The target is the ferredoxin-type protein NapF from Terasakiella.

Target sequence: MRNEVSRRTMLFGHSGLSGQDDVIRPPWSLKRDAFAKKCTGCGECVTACPENILKIDERKLAKVDFSKGECTFCRDCVASCRDGALVMLDPETPWSLSISIEGKCLAMKGIECRACDDQCEPRAIRFRLTAGAVAVPQLDQHQCTGCGACVSVCPSEAIVIKPELNEEGE

Starting nanobody, numbered sequentially along the chain: QVQLQESGGGLVQPGGSLRLSCAASGDISSINSIGWYRQSPGKQRELVATIRKDGGSVHVYSVKGRFTISRENAKNAWYLQMNSLKPEDTGVYYCHAQYRYGGSSWGQGTQVTVSS

A model of the two together, with the target as the first chain:
Amino acid sequence: MRNEVSRRTMLFGHSGLSGQDDVIRPPWSLKRDAFAKKCTGCGECVTACPENILKIDERKLAKVDFSKGECTFCRDCVASCRDGALVMLDPETPWSLSISIEGKCLAMKGIECRACDDQCEPRAIRFRLTAGAVAVPQLDQHQCTGCGACVSVCPSEAIVIKPELNEEGE
Amino acid sequence: QVQLQESGGGLVQPGGSLRLSCAASGDISSINSIGWYRQSPGKQRELVATIRKDGGSVHVYSVKGRFTISRENAKNAWYLQMNSLKPEDTGVYYCHAQYRYGGSSWGQGTQVTVSS
């Protein structure tokens, strides 16, 4: 059967819980189904995270909340995980995240703002002048590590980070 | 970026001890954390222990109480003290430097064999 068979139908099963589909699991987590089977919600990774960005959600699974901090990729959460839900199969690829800068962005509305530029050490966010307006952010997804440093500094909450779903079968 | 060189591997009997060393050169200040990984025969490489720039460390449960990661800032060196070694600890041990904003560097590995 085609891998295209009703990705929309499978999303129908998930779409009633779209916030769940957008939940960011800790770096180096197993894929969604395997992660859910392994994670016991024990909280060891929450305690281990020096940036305090990990929480246990209502389904008793570990999640990332960038509202108060960023991921520094220190690996402490992986080392603390007894369940095998976080594993260093590929140290170079902590996660596959999609980042977007949405219409609430003050700069896109013509109000001077560069808060995210200052926080983006990989330089994945760059500002380009538009004709007669303030500079607007441009995101280079390939340079972005998904660290989340830009999220908490955005005054209009215009930066959205979600798990990447562009792979076939996911 | 840094260059990492492991040493201290070898053959040891069960119950024995080894101390692995990881020497770093290059841009040491860019290192956010050092990790020790191991790859057992026929298995995937796995994290063993981490130590952050601020000195905080975490060990995986299978080695907790037996292995200790540490660093010596004056020598730009990190260590993995391995006590009470078991045959299951056999493998190639790698030093790995993680940078804060992504990217990493690997050492070449050092063989540890626990066998009678």

All structures and effects on binding described here are computed predictions, and none comes from a laboratory measurement.

What happens when I34, a CDR1 residue that only grazes target R75, becomes tyrosine? Predicted binding is reduced by I34Y, so the starting nanobody remains the template, the design on which the next trial builds. Y34 finds no steady partner, and neighbouring binder S33 loses its hydrogen bonds to target R75. The larger ring probably disturbs how CDR1 sits.

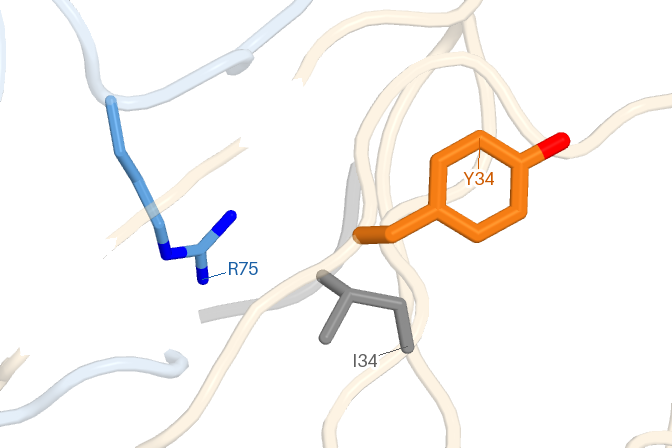
I34Y near target R75, with the old side chain gray, the new one orange and the target blue. Dashes in these pictures mark polar contacts in a single prediction; a bond that most other predictions lack is treated as absent in the text.

In CDR3, Q98 rests against target F73, so what does Q98M do? It outperforms the template in silico and is carried forward. M98 keeps F73 and also reaches target W28 and R75. A flexible, nonpolar side chain seems suited to this patch of aromatic rings and the hydrocarbon stem of an arginine.

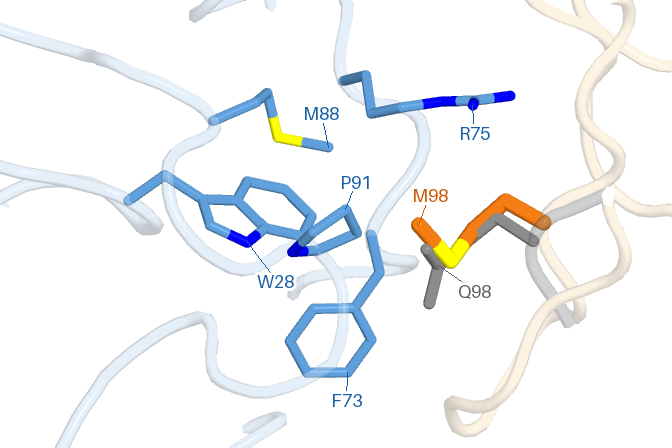
Q98M with target W28, F73, R75, M88 and P91.

How does R100Y fare, given that this CDR3 arginine forms salt bridges with target E70 and E121? The predicted effect is negative, and R100 stays. Tyrosine makes no lasting contact with the target. The likely cost is the removal of a positive charge from beside two glutamates.

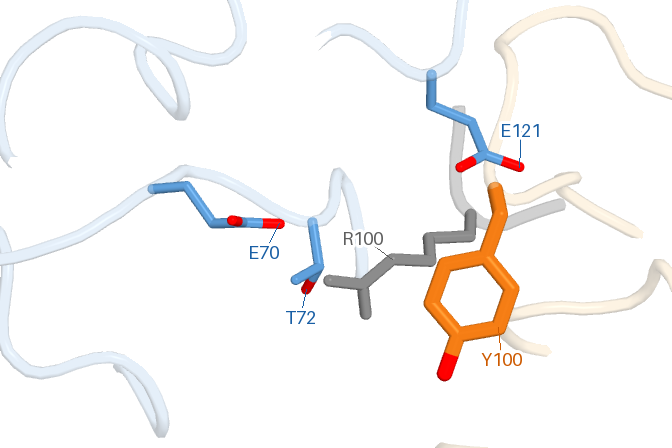
R100Y with target E70, T72 and E121.

What if I34Y, at the edge of target R75, is paired with Y101K, which replaces a CDR3 ring lying against target E121? The pair underperforms in silico and is dropped. K101 touches E121 without forming a salt bridge. Y34 makes a backbone hydrogen bond to target R75, while binder Y37 loses its bond to that arginine. I34Y was unfavourable alone and may be responsible again, but the lysine's share is unknown.

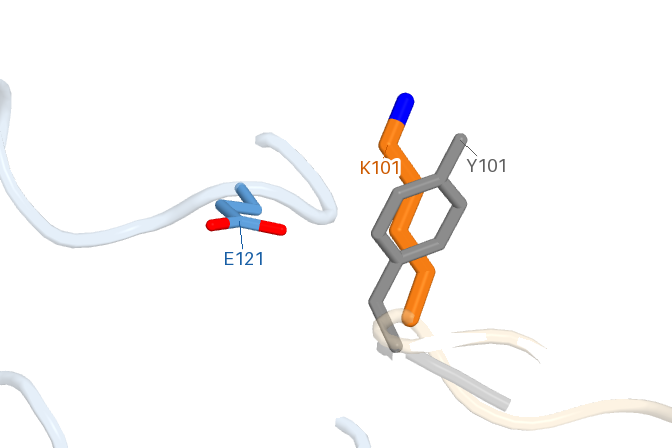
Y101K beside target E121.

S33 in CDR1 hydrogen-bonds to target C74 and R75, and binder R100 pairs with target E70 and E121. What follows from making S33R and R100K together? Predicted binding is greatly reduced, and neither is kept. The nanobody can no longer be placed reliably on the target. A long arginine replacing a closely bonded serine beside another arginine is a plausible cause, though this trial cannot separate the substitutions.

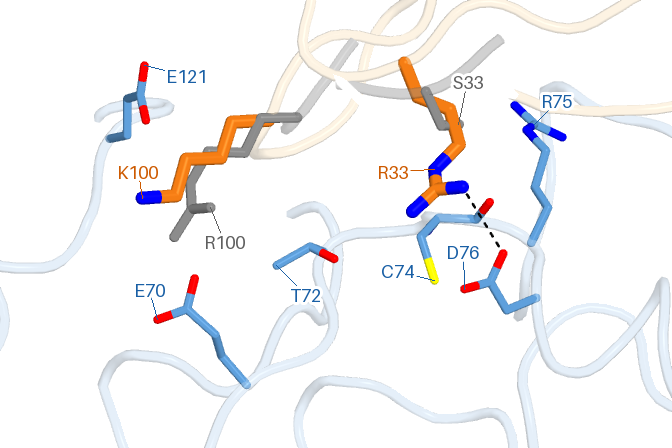
S33R and R100K with target E70, T72, C74, R75, D76 and E121.

Does G103S matter, at a CDR3 glycine that just brushes target E92? Predicted binding is essentially unchanged, and the template keeps its glycine. Serine makes equally faint contact with E92, so its hydroxyl apparently adds little.

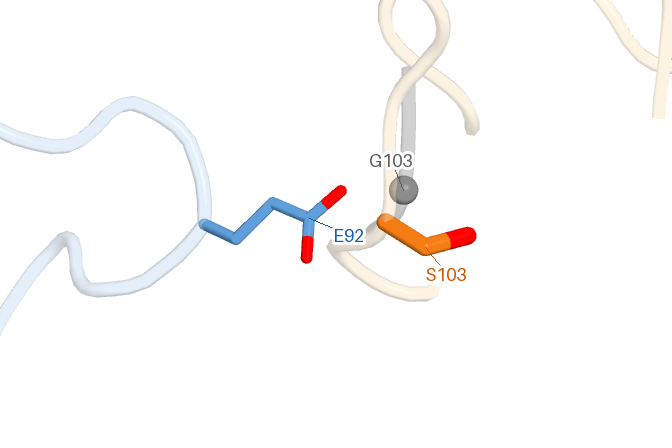
G103S beside target E92.

Another glycine, G35 in CDR1, lies just within reach of target R75. What does G35S do there? It is expected to hurt badly and is set aside. Serine gains a hydrogen bond to R75, but binder S33 loses its bond to the backbone of target C74, and binder T50 switches from target D76 to that backbone. Even a small side chain may crowd this network.

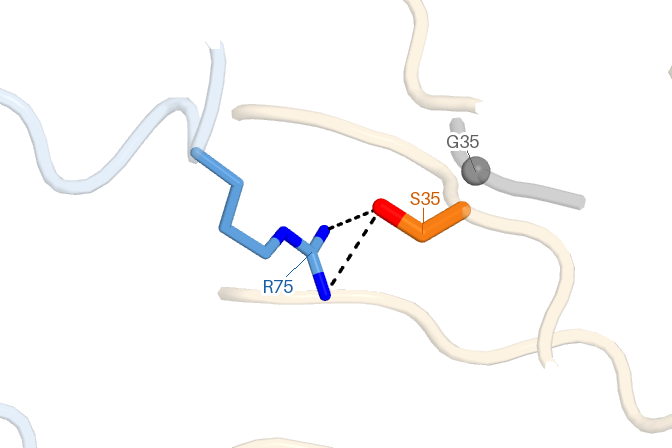
G35S beside target R75.

And G35K, which puts a long, charged side chain on the same glycine near target R75? The predicted effect is strongly negative, leaving the template as it was. No dependable binding arrangement emerges. Charge repulsion could contribute, but the result with neutral serine points more towards a lack of room.

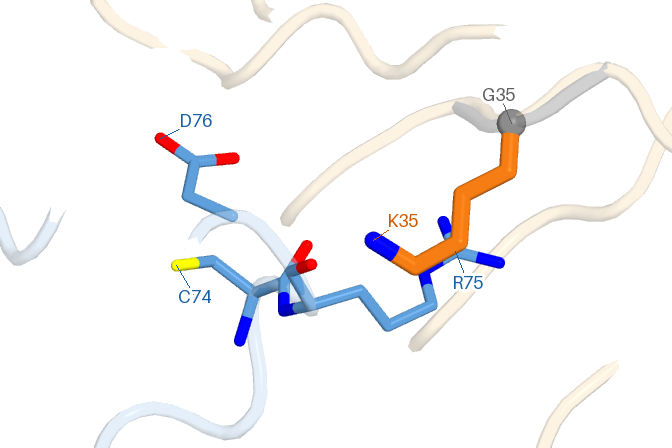
G35K laid onto the template's pose, with target C74, R75 and D76.

What about an aromatic ring in place of that glycine's faint contact with target R75? G35Y underperforms by a wide margin in silico and is discarded. The complex is too uncertain for its contacts to be read, which again fits a site with little space to spare.

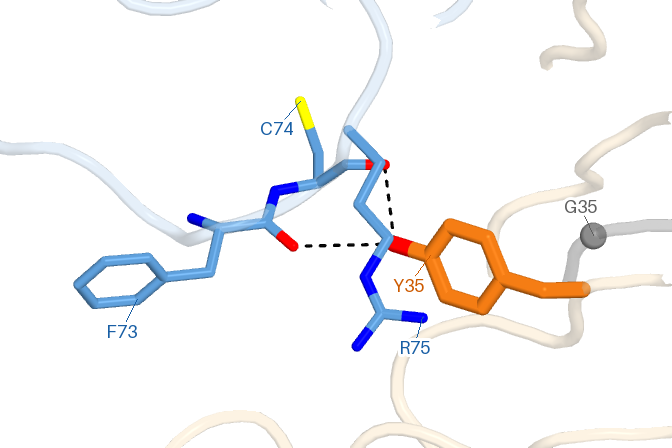
G35Y with target F73, C74 and R75.

N32 in CDR1 hydrogen-bonds to the backbone of target T72, so what comes of shortening it with N32S? The predicted effect is neutral, and N32 is retained. Serine makes the same bond, although several contacts shift elsewhere. Either small polar side chain seems able to serve here.

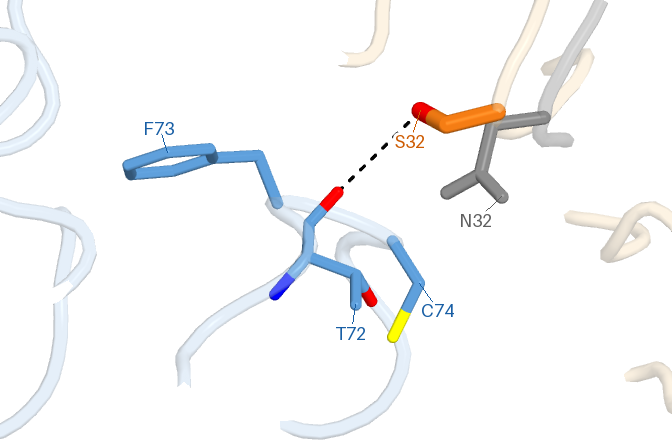
N32S with target T72, F73 and C74.

In CDR2, V58 sits against the helical target residues D76, A79 and S80. How does V58K compare? Predicted binding stays about level, so valine remains. Lysine touches target A48 and D76, giving up A79 and S80 and forming no salt bridge. One set of modest contacts may simply be replacing another.

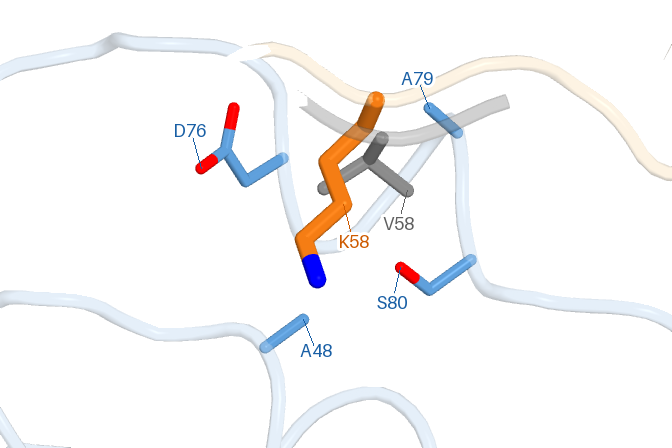
V58K with target A48, D76, A79 and S80.

What does G102L bring to a CDR3 glycine that hardly meets target F73? Predicted binding is improved, and L102 joins M98 in the template. Leucine lies against target F73, P94 and T145, while binder M98 trades target W28 and F73 for P91. The branched hydrocarbon probably covers nonpolar surface that glycine left open.

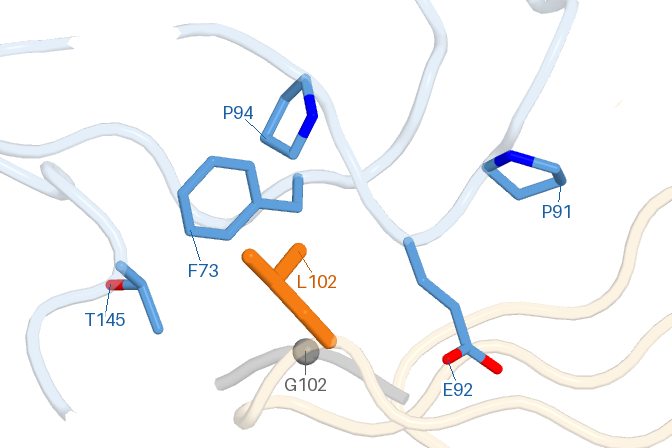
G102L with target F73, P91, E92, P94 and T145.

With binder R100 still bridging to target E70 and E121, what does R100K do alone? It is expected neither to help nor to hurt, and is not adopted. Lysine keeps the salt bridge to E121 only. Set beside the tyrosine result, this suggests that a positive charge is enough, and it casts further suspicion on S33R in the earlier pair.

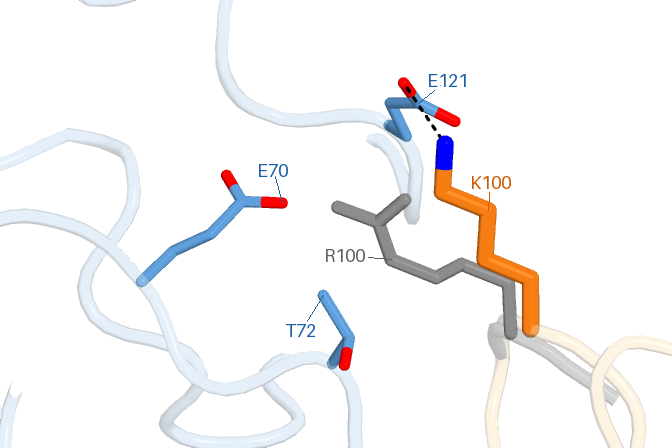
R100K with target E70, T72 and E121.

Binder Y101 leans on target E121 and P122. What happens when Y101F removes its hydroxyl? The variant matches the template in silico, and tyrosine stays. Phenylalanine holds both contacts, so the ring appears to do the work.

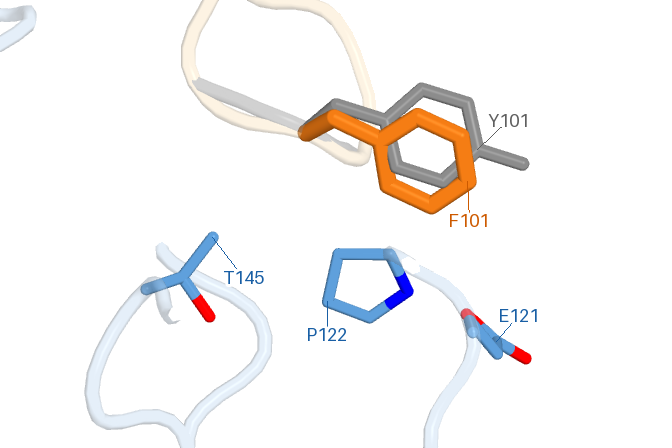
Y101F with target E121, P122 and T145.

On this template, how does G35R fare at the CDR1 glycine bordering target R75? Predicted binding is sharply reduced, and glycine is kept. The variant has no trustworthy placement on the target. Serine, lysine, tyrosine and arginine differ widely in chemistry, so the simplest inference is that adding a side chain here is itself the problem.

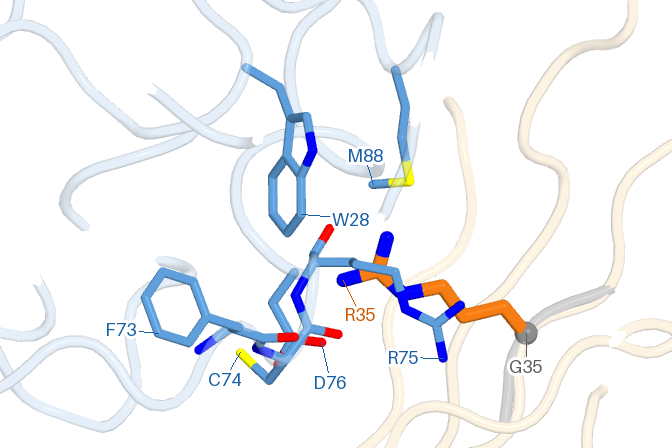
G35R laid onto the template's pose, with target W28, F73, C74, R75, D76 and M88.

H96 in CDR3 hydrogen-bonds to target R75 and touches P91. What is the effect of a larger ring, as in H96Y? The substitution is expected to hurt severely and is rejected. Tyrosine bonds to target R75 and E92, yet binder S33 loses its hydrogen bonds to R75 and binder T50 no longer rests against it. The new bonding seems to come at the expense of the arginine's other partners.

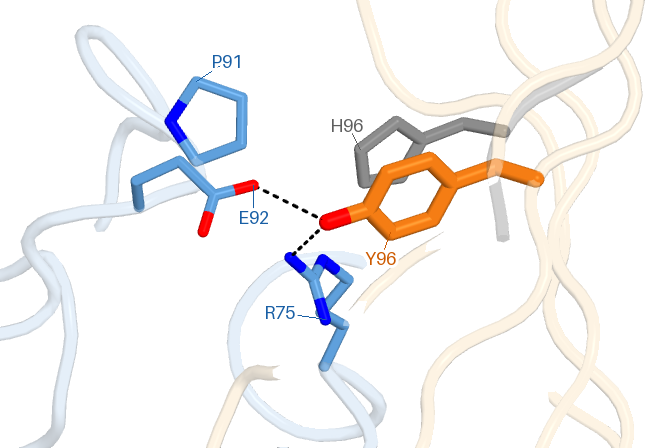
H96Y with target R75, P91 and E92.

What if binder M98, now against target R75 and P91, becomes shorter and polar through M98N? This heavily underperforms in silico, so methionine stays. Asparagine hydrogen-bonds to target R75 and the backbone of F73, but leaves P91, and binder S33 and H96 both lose their bonds to R75. Since methionine also did better than glutamine, nonpolar contact probably suits this position more than an amide does.

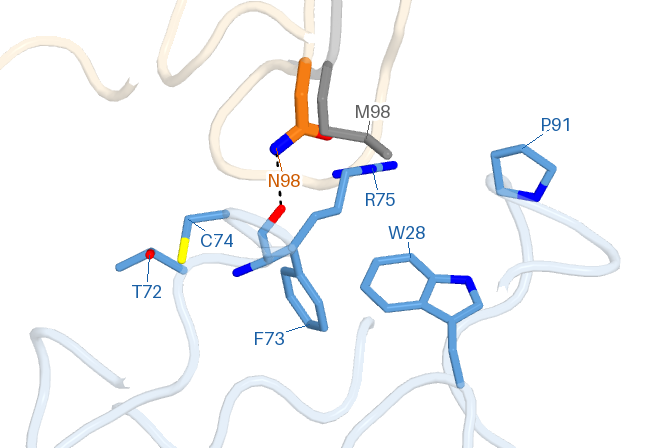
M98N with target W28, T72, F73, C74, R75 and P91.

In CDR3, Y99 has no steady partner on the target and G103 only skims target E92. What do Y99L and G103R do together? Their predicted effect is positive, and both enter the template. L99 still lacks a partner, and R103 scarcely reaches E92. Binder M98 regains target W28, while binder N32 loses its bond to target T72 and binder R100 its salt bridge to target E121. These contacts do not explain the gain, and neither substitution can be credited alone.

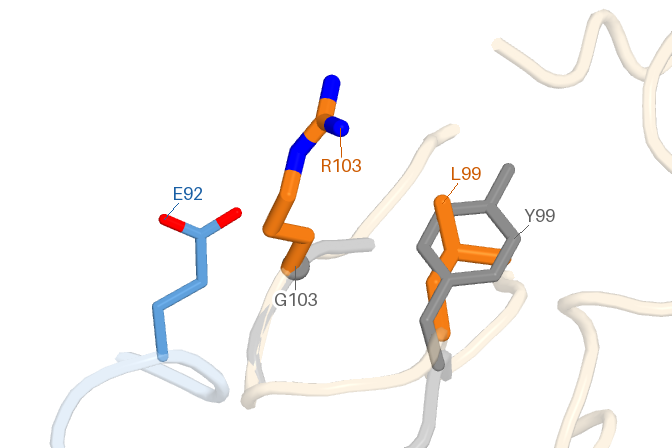
Y99L and G103R with target E92.

The best design overall carries Q98M, Y99L, G102L and G103R. Its predicted binding is greatly improved over the start, and its interface is modelled with confidence.

Final sequence: QVQLQESGGGLVQPGGSLRLSCAASGDISSINSIGWYRQSPGKQRELVATIRKDGGSVHVYSVKGRFTISRENAKNAWYLQMNSLKPEDTGVYYCHAMLRYLRSSWGQGTQVTVSS

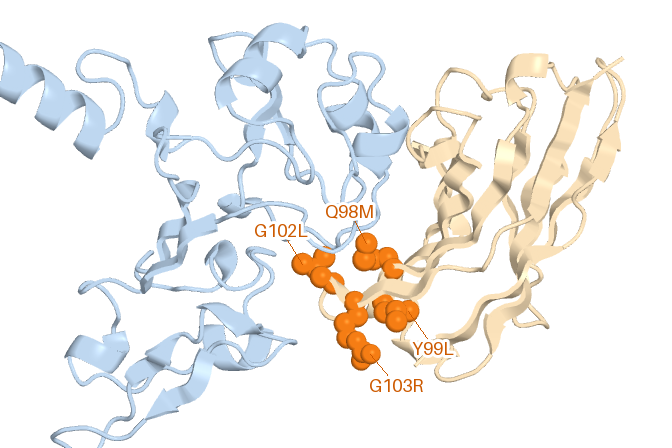
The whole final complex, with the target pale blue, the binder pale orange and the side chains that differ from the start as orange spheres.

What, then, does NapF want from a binder? The predictions favour an undisturbed setting for target R75, with binder S33 and H96 supplying hydrogen bonds, T50 alongside, I34 retained and glycine at position 35. Next to this they favour nonpolar side chains in CDR3: methionine at 98 against target W28, R75 and P91, and leucine at 102 against target F73, P94 and T145. Either tyrosine or phenylalanine serves at 101. Arginine or lysine is preferred to tyrosine at 100, although its salt bridges do not persist in the final complex, and L99 with R103 is supported only as a pair.

Binder R52 pairs with target D76, and binder L47, V58 and V60 cover the adjoining helix, but of these only position 58 was varied. The predictions argue against side chains at 35, tyrosine at 34 or 96, asparagine at 98 and probably arginine at 33. Above all, they disfavour making a new hydrogen bond to target R75 at the cost of the bonds already around it.